Heavy-Chain and Light-Chain Mutations at an Acyl Carrier Protein Surface

The target is an acyl carrier protein from Actinomycetes, possibly one domain of a longer protein. Such proteins carry growing acyl chains during biosynthesis.

Target sequence: MGLGVPSRDEVAQQFERLLSGAVGRDVVDRWAGRFFVEDVDVADPVVWRALGRLYGIDLLDGPGGEYLHGLDQVAEWLSELRAGDGRL

The binder is an antibody Fv, numbered sequentially along each chain.

Starting binder: VH: QVQLVQSGAEVKKPGASVKVSCKASGYIFTRHDINWVRQATGQGLEWMGGMDPDDGSTGYAQKFQGRVTMTTNTAISTAYMELSSLRSEDTAVYYCVRVIGFYPFRTQLYIFHPWGQGTLVTVSS VL: QSVLTQPPSASGTPGQRVTISCSGSSSNIENYYISWYQQLPGTAPKLLIYSNDERPSGVPDRFSGSKSGTSASLAIGGLQSEDEADYYCAAWDSDLSGGGVFGGGTRLTVL

Structure prediction before any mutation:
């Protein structure tokens, strides 16, 4: 889906691509940012929270600093996304 | 269809206070910060401060610290900005604006979208 | 310390391409996103460019953004009379204000 609501699996794939190094952080940030700027109605709070974690994933902790969030944090967030839908 | 609709124009005397309201619609109010930006006639945009409606935290520009209070009523999706001890230099259009991002002082995303229509506050004796 | 610096004015004729610069520092433009806003006379600002070079829906592709080092640029191709407006850059600044920082604005005149 272009600007439709992303599935949990689609969001999880972005986390997986970050962890594997298949895509750069800026690519994932731009993908996630569209849902915010275009006001896509993401009703699922687990998906919404996960998108918020990806939007800004390429930001630094100050000039010349490390990323605000390291890959360990990204892995933890992926685990939370997969676990957050207790409806399974 | 996200909208920010502000209260009407105000005329105040020096020393008074003004409280401008900003009603949000078309999105979940607690998902994004609300900031306030003012513009004196013929001048540029001046950031005043912002707040996170989810936890009530605020950050004010140093120029306004001690004179400005930003609050929300999340039950009616409304933000407020109160400016006290008004002077003639405070005559301006006051905008509320949604900021896309999660953390007030550490988010580098600072995207101001959408803006309210503006509220003219005139301070005259 | 430093804020975002824009030229106070710019001009062009219909059909031309104009650029508007925004100069900053490592505490803002170099390390963080920049956005651009258009303010038509008598109206509220409107988001024009976000994340350095992204256009929201409804903004024509003749508007483009870029950044290099501590500077950013807004380019307007195929200039039209409707483009006569004030243009502002904005970014987060890690040192000075802690919040959003606007450039001083550029008044574009279409001759």
């Amino acid at each position: 889906m272009g600007l439709g609501v992303p599935s949990r699996d689609e969001v999880a794939q972005q986390f997986e691509r970050l962890l594997s190094g298949a895509v750069g952080r800026d690519v994932v940030d731009r993908w996630a940012g569209r849902f915010f700027v275009e006001d896509v109605d993401v009703a699922d709070p687990v998906v919404w929270r996960a998108l918020g974690r990806l939007y800004g994933i390429d930001l630094l902790d100050g000039p010349g600093g490390e990323y605000l969030h390291g890959l360990d944090q990204v892995a933890e967030w992926l685990s939370e996304l997969r676990a957050g839908d207790g409806r399974l | 269809q996200v909208q920010l609709v502000q209260s009407g124009a105000e005329v105040k005397k020096p020393g008074a206070s003004v409280k401008v309201s900003c009603k949000a619609s078309g999105y979940i109010f607690t998902r994004h910060d609300i900031n306030w930006v003012r513009q004196a006639t013929g001048q540029g945009l001046e950031w005043m401060g912002g707040m996170d409606p989810d936890d009530g935290s605020t950050g004010y520009a140093q120029k306004f610290q001690g004179r400005v209070t930003m609050t929300t009523n999340t039950a009616i999706s409304t933000a407020y900005m109160e400016l006290s001890s008004l002077r003639s230099e405070d005559t301006a259009v006051y905008y509320c604006v949604r900021v896309i991002g999660f953390y007030p002082f550490r988010t580098q995303l600072y995207i101001f979208h959408p803006w309210g229509q503006g509220t003219l506050v005139t301070v005259s004796s | 310390q430093s804020v975002l610096t824009q030229p106070p004015s710019a001009s062009g004729t219909p059909g031309q391409r104009v650029t508007i610069s925004c100069s900053g520092s490592s505490s803002n433009i170099e390390n963080y996103y920049i956005s651009w806003y258009q303010q038509l006379p008598g109206t509220a600002p409107k988001l024009l460019i976000y994340s350095n070079d992204e256009r929201p829906s409804g903004v024509p592709d003749r508007f483009s953004g870029s950044k290099s080092g501590t500077s950013a640029s807004l380019a307007i191709g195929g200039l039209q009379s409707e483009d006569e407006a004030d243009y502002y850059c904005a970014a987060w600044d890690s040192d000075l204000s802690g919040g959003g920082v606007f450039g001083g604005g550029t008044r574009l005149t279409v001759l």

The binder covers a mixed surface. Acidic target residues (Asp29, Glu38, Asp39, Asp58) lie near basic ones (Arg30, Arg34, Arg53), around greasy or aromatic ones (Phe36, Val37, Trp48, Tyr55, Leu59, Pro63, Leu68). Every structure and every outcome below is computed; nothing was measured. Each variant is compared with the template, the best design so far.

1. The first variant carries heavy-chain leucine 109 to isoleucine, in CDR-H3, and light-chain glutamate 54 to glutamine, in CDR-L2. Predicted binding is improved, and both mutations enter the template. Ile109 keeps the packing on target Tyr55 and Leu59. Gln54 still packs on target Arg30 but gives up a salt bridge with Arg34, so the contacts do not explain the gain.

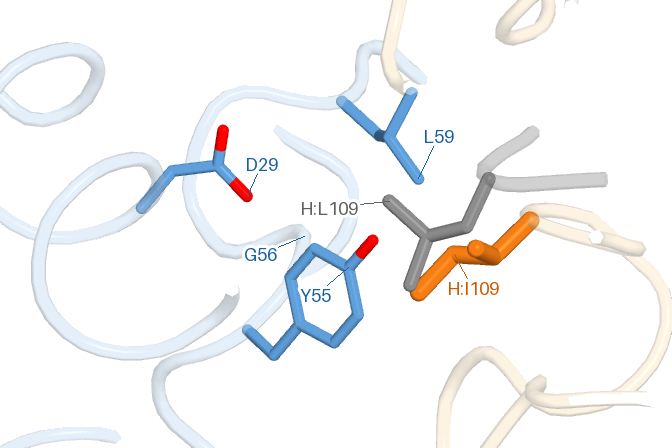
Heavy-chain leucine 109 to isoleucine, with the old side chain gray, the new one orange and target residues, including Tyr55 and Leu59, blue. Dashes in these pictures mark polar contacts in a single prediction; the text follows the consensus of the predictions, so the two can differ.

2. This variant combines heavy-chain arginine 98 to threonine and isoleucine 100 to tyrosine, both in CDR-H3, with light-chain serine 57 to aspartate in CDR-L2. It is predicted to diminish binding severely, and the template stays. Arg98 had a salt bridge with target Asp39; Thr98 has no steady contact. Tyr100 keeps Phe36 but loses Val37. Asp57 pairs with target Arg34 yet sits close to Glu38, a like charge. Losing the Arg98 charge pair probably hurts.

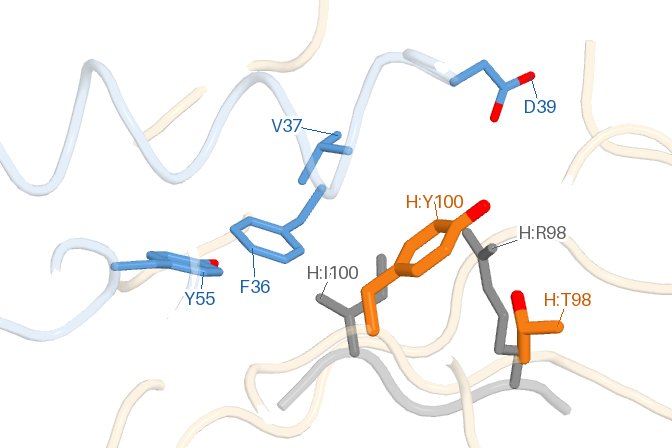
Heavy-chain arginine 98 to threonine and isoleucine 100 to tyrosine, near target Phe36, Val37 and Asp39.

3. Here heavy-chain arginine 31 becomes lysine in CDR-H1, while light-chain serine 26 becomes tyrosine and asparagine 31 becomes lysine in CDR-L1. The modelled interaction gets much weaker, so none is kept. Heavy-chain Lys31 still packs on target Trp48 but loses the hydrogen bond to the backbone of Val42. Light-chain Tyr26 gains packing on Gly62 and Pro63, whereas light-chain Lys31 trades its Pro63 packing for marginal contacts. The lost hydrogen bond may matter most.

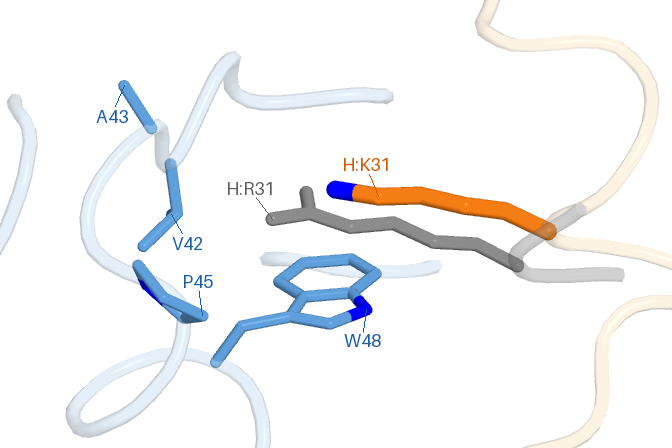
Heavy-chain arginine 31 to lysine, near target Val42, Ala43 and Trp48.

4. The mutations are heavy-chain phenylalanine 105 to tyrosine in CDR-H3, and light-chain tyrosine 33 to lysine in CDR-L1 and glutamine 54 to glutamate in CDR-L2. Predicted binding is essentially unchanged, and the template stands. Tyr105 keeps its greasy contacts and adds a hydrogen bond to the backbone of target Arg53. Lys33 exchanges hydrogen bonds to Asp29 and Asp58 for salt bridges, and Glu54 pairs with Arg30 and Arg34. The contacts look richer, yet they do not explain the flat result.

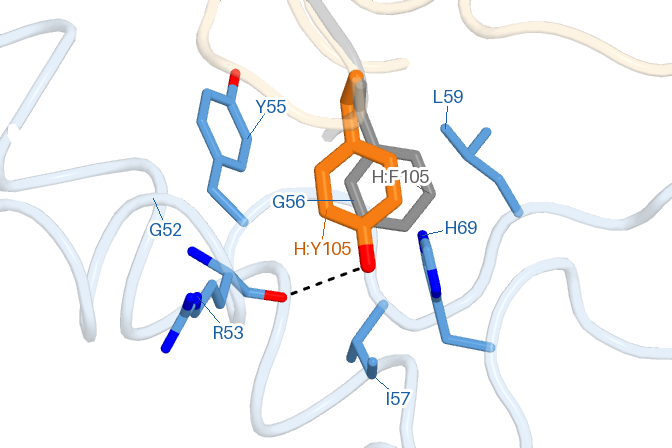
Heavy-chain phenylalanine 105 to tyrosine, near target Arg53, Tyr55, Leu59 and His69.

5. Next come heavy-chain phenylalanine 102 to tryptophan in CDR-H3, and light-chain serine 26 to aspartate and tyrosine 33 to tryptophan in CDR-L1. Predicted binding is reduced, and all three are dropped. Trp102 loses packing on target Phe36, Trp48 and Tyr55, keeping Gly52 and adding Arg49. Trp33 packs on Asp29 and Tyr55 but loses the hydrogen bonds to Asp29 and Asp58. Asp26 adds only a marginal contact with Pro63. Bulk seems a poor substitute for polar pairing beside those two acids.

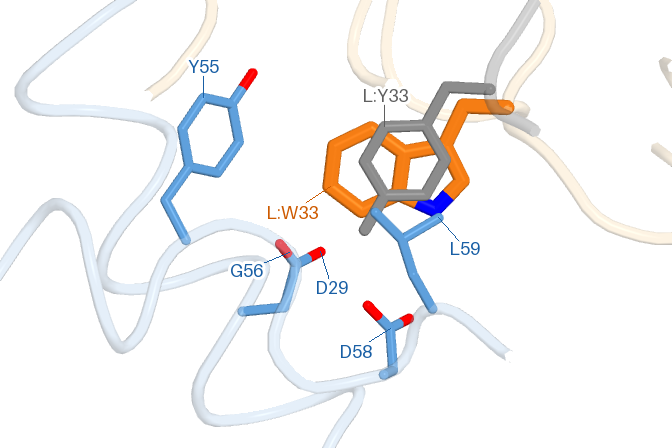
Light-chain tyrosine 33 to tryptophan, near target Asp29, Tyr55, Asp58 and Leu59.

6. This variant has heavy-chain arginine 31 to isoleucine in CDR-H1, light-chain tyrosine 33 to histidine in CDR-L1 and light-chain glutamine 54 to tryptophan in CDR-L2. It is predicted to diminish binding; the template is unaltered. Ile31 packs on target Trp48 but cannot replace arginine's hydrogen bond to the Val42 backbone. His33 keeps a hydrogen bond to Asp58 and loses the one to Asp29. Trp54 packs on both Arg30 and Arg34, so the lost polar contacts are the likelier cost.

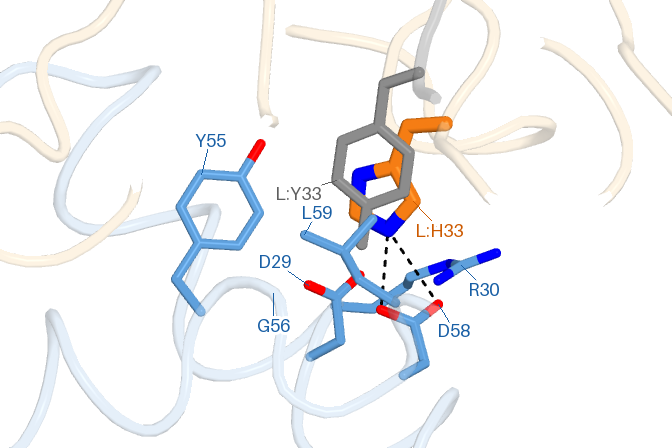
Light-chain tyrosine 33 to histidine, near target Asp29, Asp58 and Leu59.

7. Heavy-chain phenylalanine 105 to tyrosine returns, joined by glutamine 108 to arginine, also in CDR-H3, and light-chain asparagine 31 to isoleucine in CDR-L1. The modelled interaction gets stronger, and all three join the template. Tyr105 again adds the hydrogen bond to the Arg53 backbone. Arg108 packs on target Leu59 and Leu68, where Gln108 made only marginal contact. Ile31 packs on Gly62 as well as Pro63, a greasy match that plausibly helps.

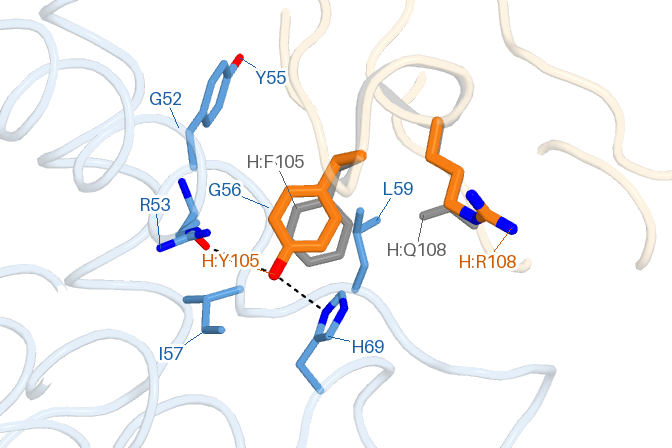
Heavy-chain phenylalanine 105 to tyrosine and glutamine 108 to arginine, near target Arg53, Tyr55, Leu59 and His69.

8. Two CDR-H3 mutations, heavy-chain arginine 98 to lysine and tyrosine 105 to proline, accompany light-chain glutamine 54 to aspartate in CDR-L2. Predicted binding is reduced, and nothing is kept. Lys98 preserves the salt bridge with target Asp39. Pro105, however, has no steady contact where Tyr105 had many, and neighbouring Pro104 loses its packing too. Asp54 pairs with Arg30 but sits near Asp29. Losing the tyrosine is the likeliest cause.

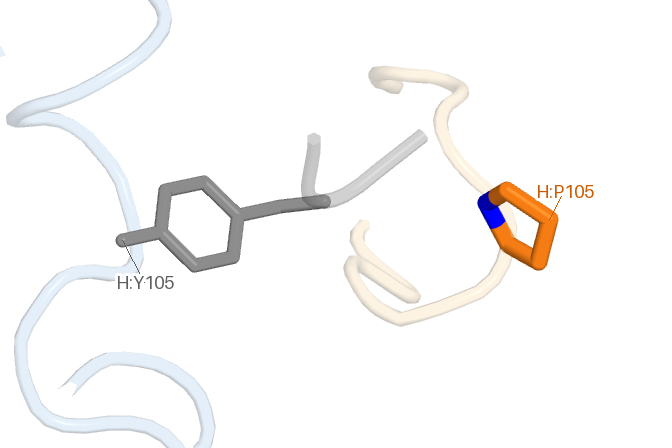
Heavy-chain tyrosine 105 to proline, with the old binder laid onto the new pose and no target residue close enough to be drawn.

9. The pair here is heavy-chain isoleucine 100 to leucine in CDR-H3 and light-chain tyrosine 50 to phenylalanine in the framework. Together they are predicted to diminish binding, so the template remains. Leu100 keeps target Val37 but loses Phe36. Phe50 holds Val37 and adds packing on Arg34. The leucine's lost aromatic contact may be the cost, though the pair is not separated.

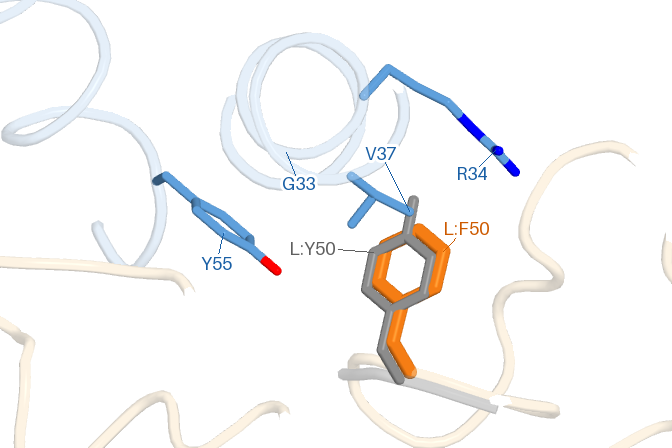
Light-chain tyrosine 50 to phenylalanine, near target Arg34, Val37 and Tyr55.

10. All three mutations are in the heavy chain: arginine 31 to asparagine in CDR-H1, and arginine 108 to aspartate and isoleucine 109 to threonine in CDR-H3. The modelled interaction is far weaker, and all are discarded. Asn31 loses the hydrogen bond to the Val42 backbone and nearly all contact with Trp48. Asp108 keeps target Leu59 but not Leu68, and Thr109 has only marginal contacts. Smaller, more polar side chains probably suit this greasy patch poorly.

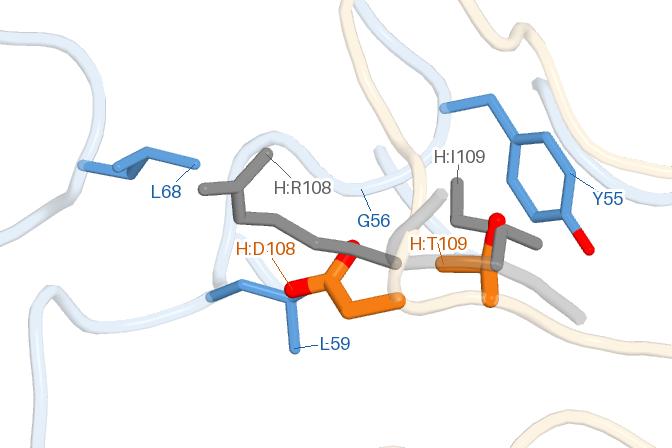
Heavy-chain arginine 108 to aspartate and isoleucine 109 to threonine, near target Tyr55, Leu59 and Leu68.

11. Heavy-chain arginine 31 to lysine in CDR-H1 and tyrosine 105 to tryptophan in CDR-H3 are combined with light-chain tyrosine 33 to lysine in CDR-L1. Predicted binding is reduced; the template holds. Heavy-chain Lys31 again loses the Val42 backbone hydrogen bond. Trp105 bonds to the backbones of target Gly52 and Tyr55, but gives up packing on Leu59 and Leu68. Light-chain Lys33 forms salt bridges with Asp29 and Asp58, so the heavy-chain losses look the likelier problem.

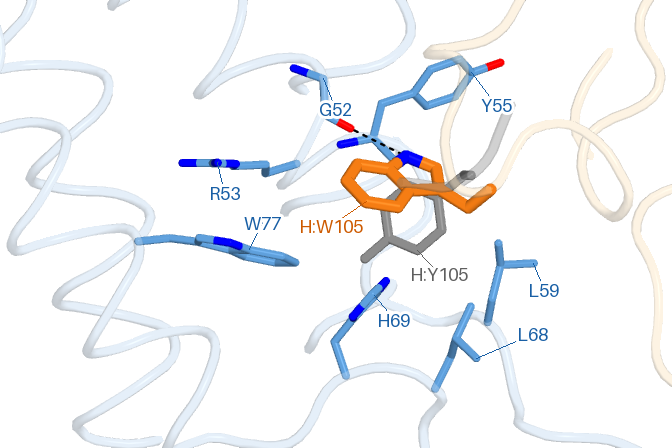
Heavy-chain tyrosine 105 to tryptophan, near target Arg53, Tyr55, Leu59, His69 and Trp77.

12. Heavy-chain isoleucine 109 goes back to leucine in CDR-H3, alongside light-chain proline 56 to threonine in CDR-L2. Binding is predicted to diminish, and neither is retained. Leu109 packs on target Tyr55 just as Ile109 did, and Thr56 touches Val37 only lightly. Nearby, light-chain Ser57 loses its hydrogen bonds to Glu38, which may account for the drop.

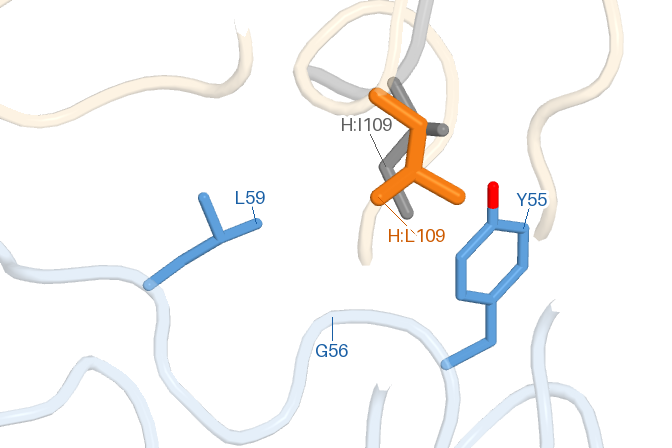
Heavy-chain isoleucine 109 to leucine, near target Tyr55, Gly56 and Leu59.

13. Three light-chain mutations arrive together: tyrosine 32 to leucine and tyrosine 33 to lysine in CDR-L1, and leucine 96 to glycine in CDR-L3. They are predicted to boost binding, and all enter the template. Position 32 goes from marginal contact to none, and position 96 has none either way. Lys33 forms salt bridges with target Asp29 and Asp58 while still packing on Leu59; its positive charge between two acids is the plausible benefit.

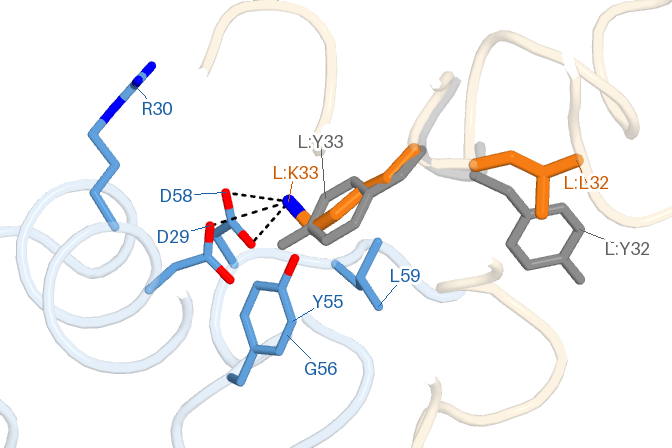
Light-chain tyrosine 32 to leucine and tyrosine 33 to lysine, near target Asp29, Asp58 and Leu59.

14. Heavy-chain threonine 107 to asparagine, in CDR-H3, is joined by light-chain tyrosine 50 to phenylalanine in the framework and glutamine 54 to glutamate in CDR-L2. Predicted binding is improved again, and the template takes all three. Residue 107 has no steady contact before or after. Phe50 adds packing on target Arg34 to that on Val37. Glu54 gains a salt bridge with Arg30, despite nearby Asp29, and this charge pairing may help.

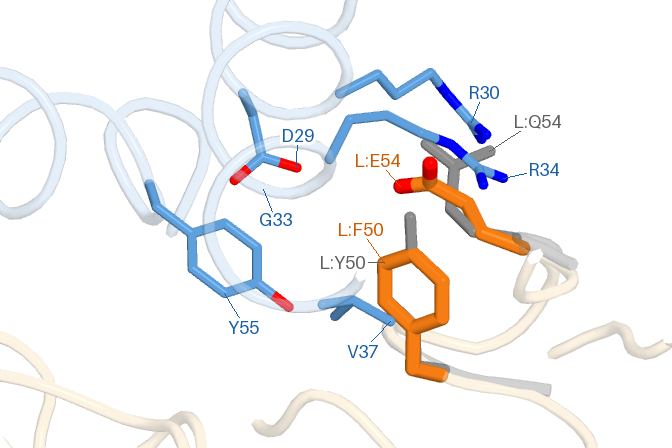
Light-chain tyrosine 50 to phenylalanine and glutamine 54 to glutamate, near target Asp29, Arg30, Arg34 and Val37.

15. This variant pairs heavy-chain tyrosine 105 to phenylalanine in CDR-H3 with light-chain serine 27 to arginine in CDR-L1. The modelled interaction gets weaker, and the template is kept. Phe105 loses the hydrogen bond to the Arg53 backbone and retains packing only on target His69. Arg27 still packs on Pro63, as Ser27 did. The missing tyrosine hydroxyl is a reasonable suspect.

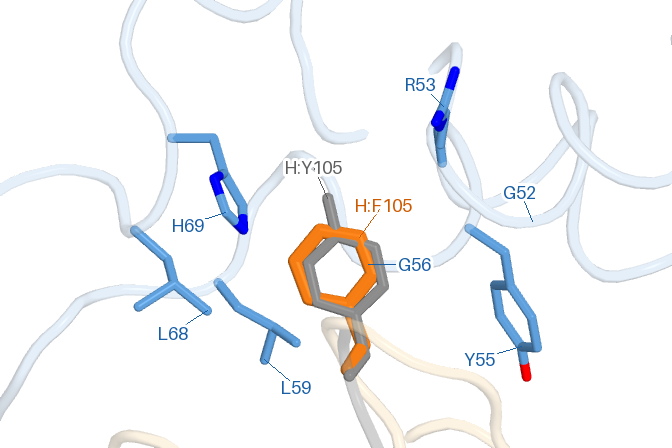
Heavy-chain tyrosine 105 to phenylalanine, near target Arg53, Tyr55, Leu59, Leu68 and His69.

16. Two CDR-L2 residues become tyrosine: light-chain serine 51 and arginine 55. Predicted binding is sharply reduced, and both are rejected. Ser51 had a hydrogen bond to target Tyr55; its replacement packs on that residue and Asp29 instead. At light-chain position 55, the backbone hydrogen bond to target Arg34 disappears. Two bulky aromatics probably fit poorly here.

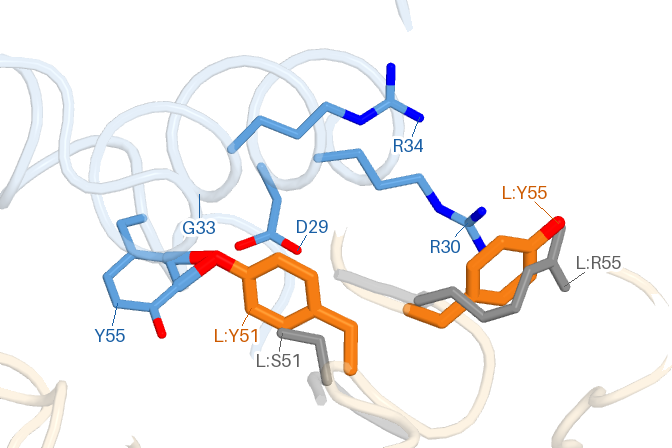
Light-chain serine 51 to tyrosine and arginine 55 to tyrosine, near target Asp29, Arg34 and Tyr55.

17. Three light-chain serines change: 27 to glutamate in CDR-L1, and 51 to alanine and 57 to glycine in CDR-L2. Predicted binding is reduced, leaving the template in place. Glu27 loses its packing on target Pro63, and Ala51 loses the hydrogen bond to Tyr55. Gly57 keeps its backbone hydrogen bond to Glu38 but has no side chain to supply the second. Loss of small polar groups is the likely theme.

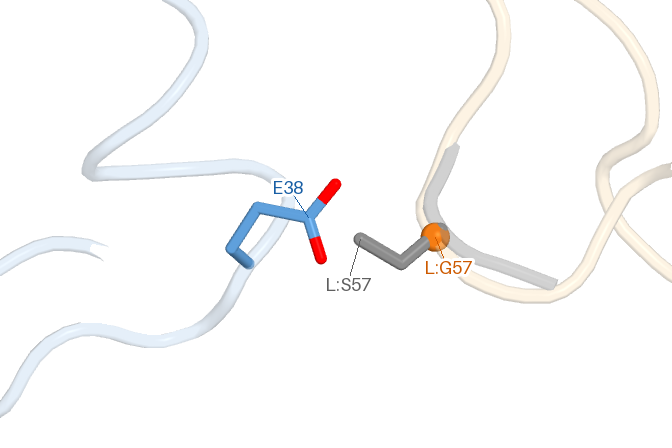
Light-chain serine 57 to glycine, near target Glu38.

18. The last variant has heavy-chain phenylalanine 102 to tyrosine and tyrosine 105 to glycine, both in CDR-H3. It is predicted to diminish binding, and the template survives. Tyr102 loses packing on target Phe36 and Trp48, and Gly105 loses every contact Tyr105 made. Heavy-chain Arg106 gains a salt bridge with Asp61, evidently too little to compensate for the lost aromatic packing.

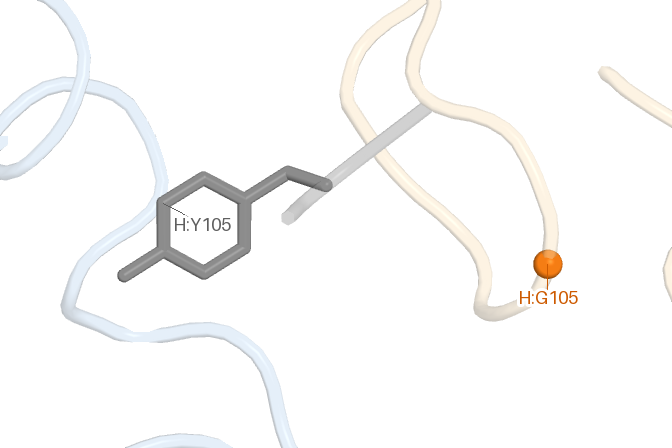
Heavy-chain tyrosine 105 to glycine, with the old binder laid onto the new pose and no target residue close enough to be drawn.

The best design overall is therefore the template set by variant 14, whose predicted binding is far better than that of the starting binder.

Final binder: VH: QVQLVQSGAEVKKPGASVKVSCKASGYIFTRHDINWVRQATGQGLEWMGGMDPDDGSTGYAQKFQGRVTMTTNTAISTAYMELSSLRSEDTAVYYCVRVIGFYPYRNRIYIFHPWGQGTLVTVSS VL: QSVLTQPPSASGTPGQRVTISCSGSSSNIEILKISWYQQLPGTAPKLLIFSNDERPSGVPDRFSGSKSGTSASLAIGGLQSEDEADYYCAAWDSDGSGGGVFGGGTRLTVL

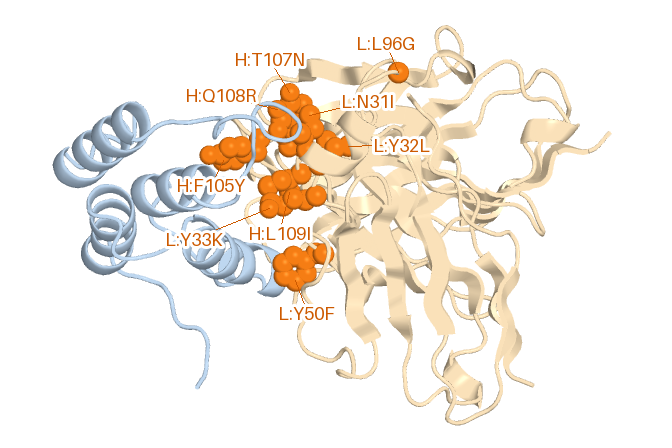
The whole final complex, target pale blue and binder pale orange, with side chains that differ from the start as orange spheres.

What does this target want from a binder? The predictions favor a heavy chain with arginine at 31, for the Val42 backbone and Trp48, and a positive charge at 98 facing Asp39. They favor tyrosine at 105: phenylalanine, tryptophan, proline and glycine all accompany weaker results there. Phenylalanine at 102 and isoleucine at 100 and 109 suit the greasy surface, though leucine at 109 packs similarly. Arginine at 108 can lie along Leu59 and Leu68.

On the light chain, lysine at 33 suits Asp29 and Asp58, although its benefit depends on its companions. Isoleucine at 31 fits Pro63, and phenylalanine at 50 works in one combination but not another. Position 54 is less settled: glutamate and glutamine each appear in improved designs. Small serines at 51 and 57 hold hydrogen bonds to Tyr55 and Glu38.

What the predictions disfavor is removing the side chain at 105, putting bulk at light-chain 51 and 55, or adding negative charge beside Glu38. Most mutations were tested in groups, so these single-position lessons remain tentative.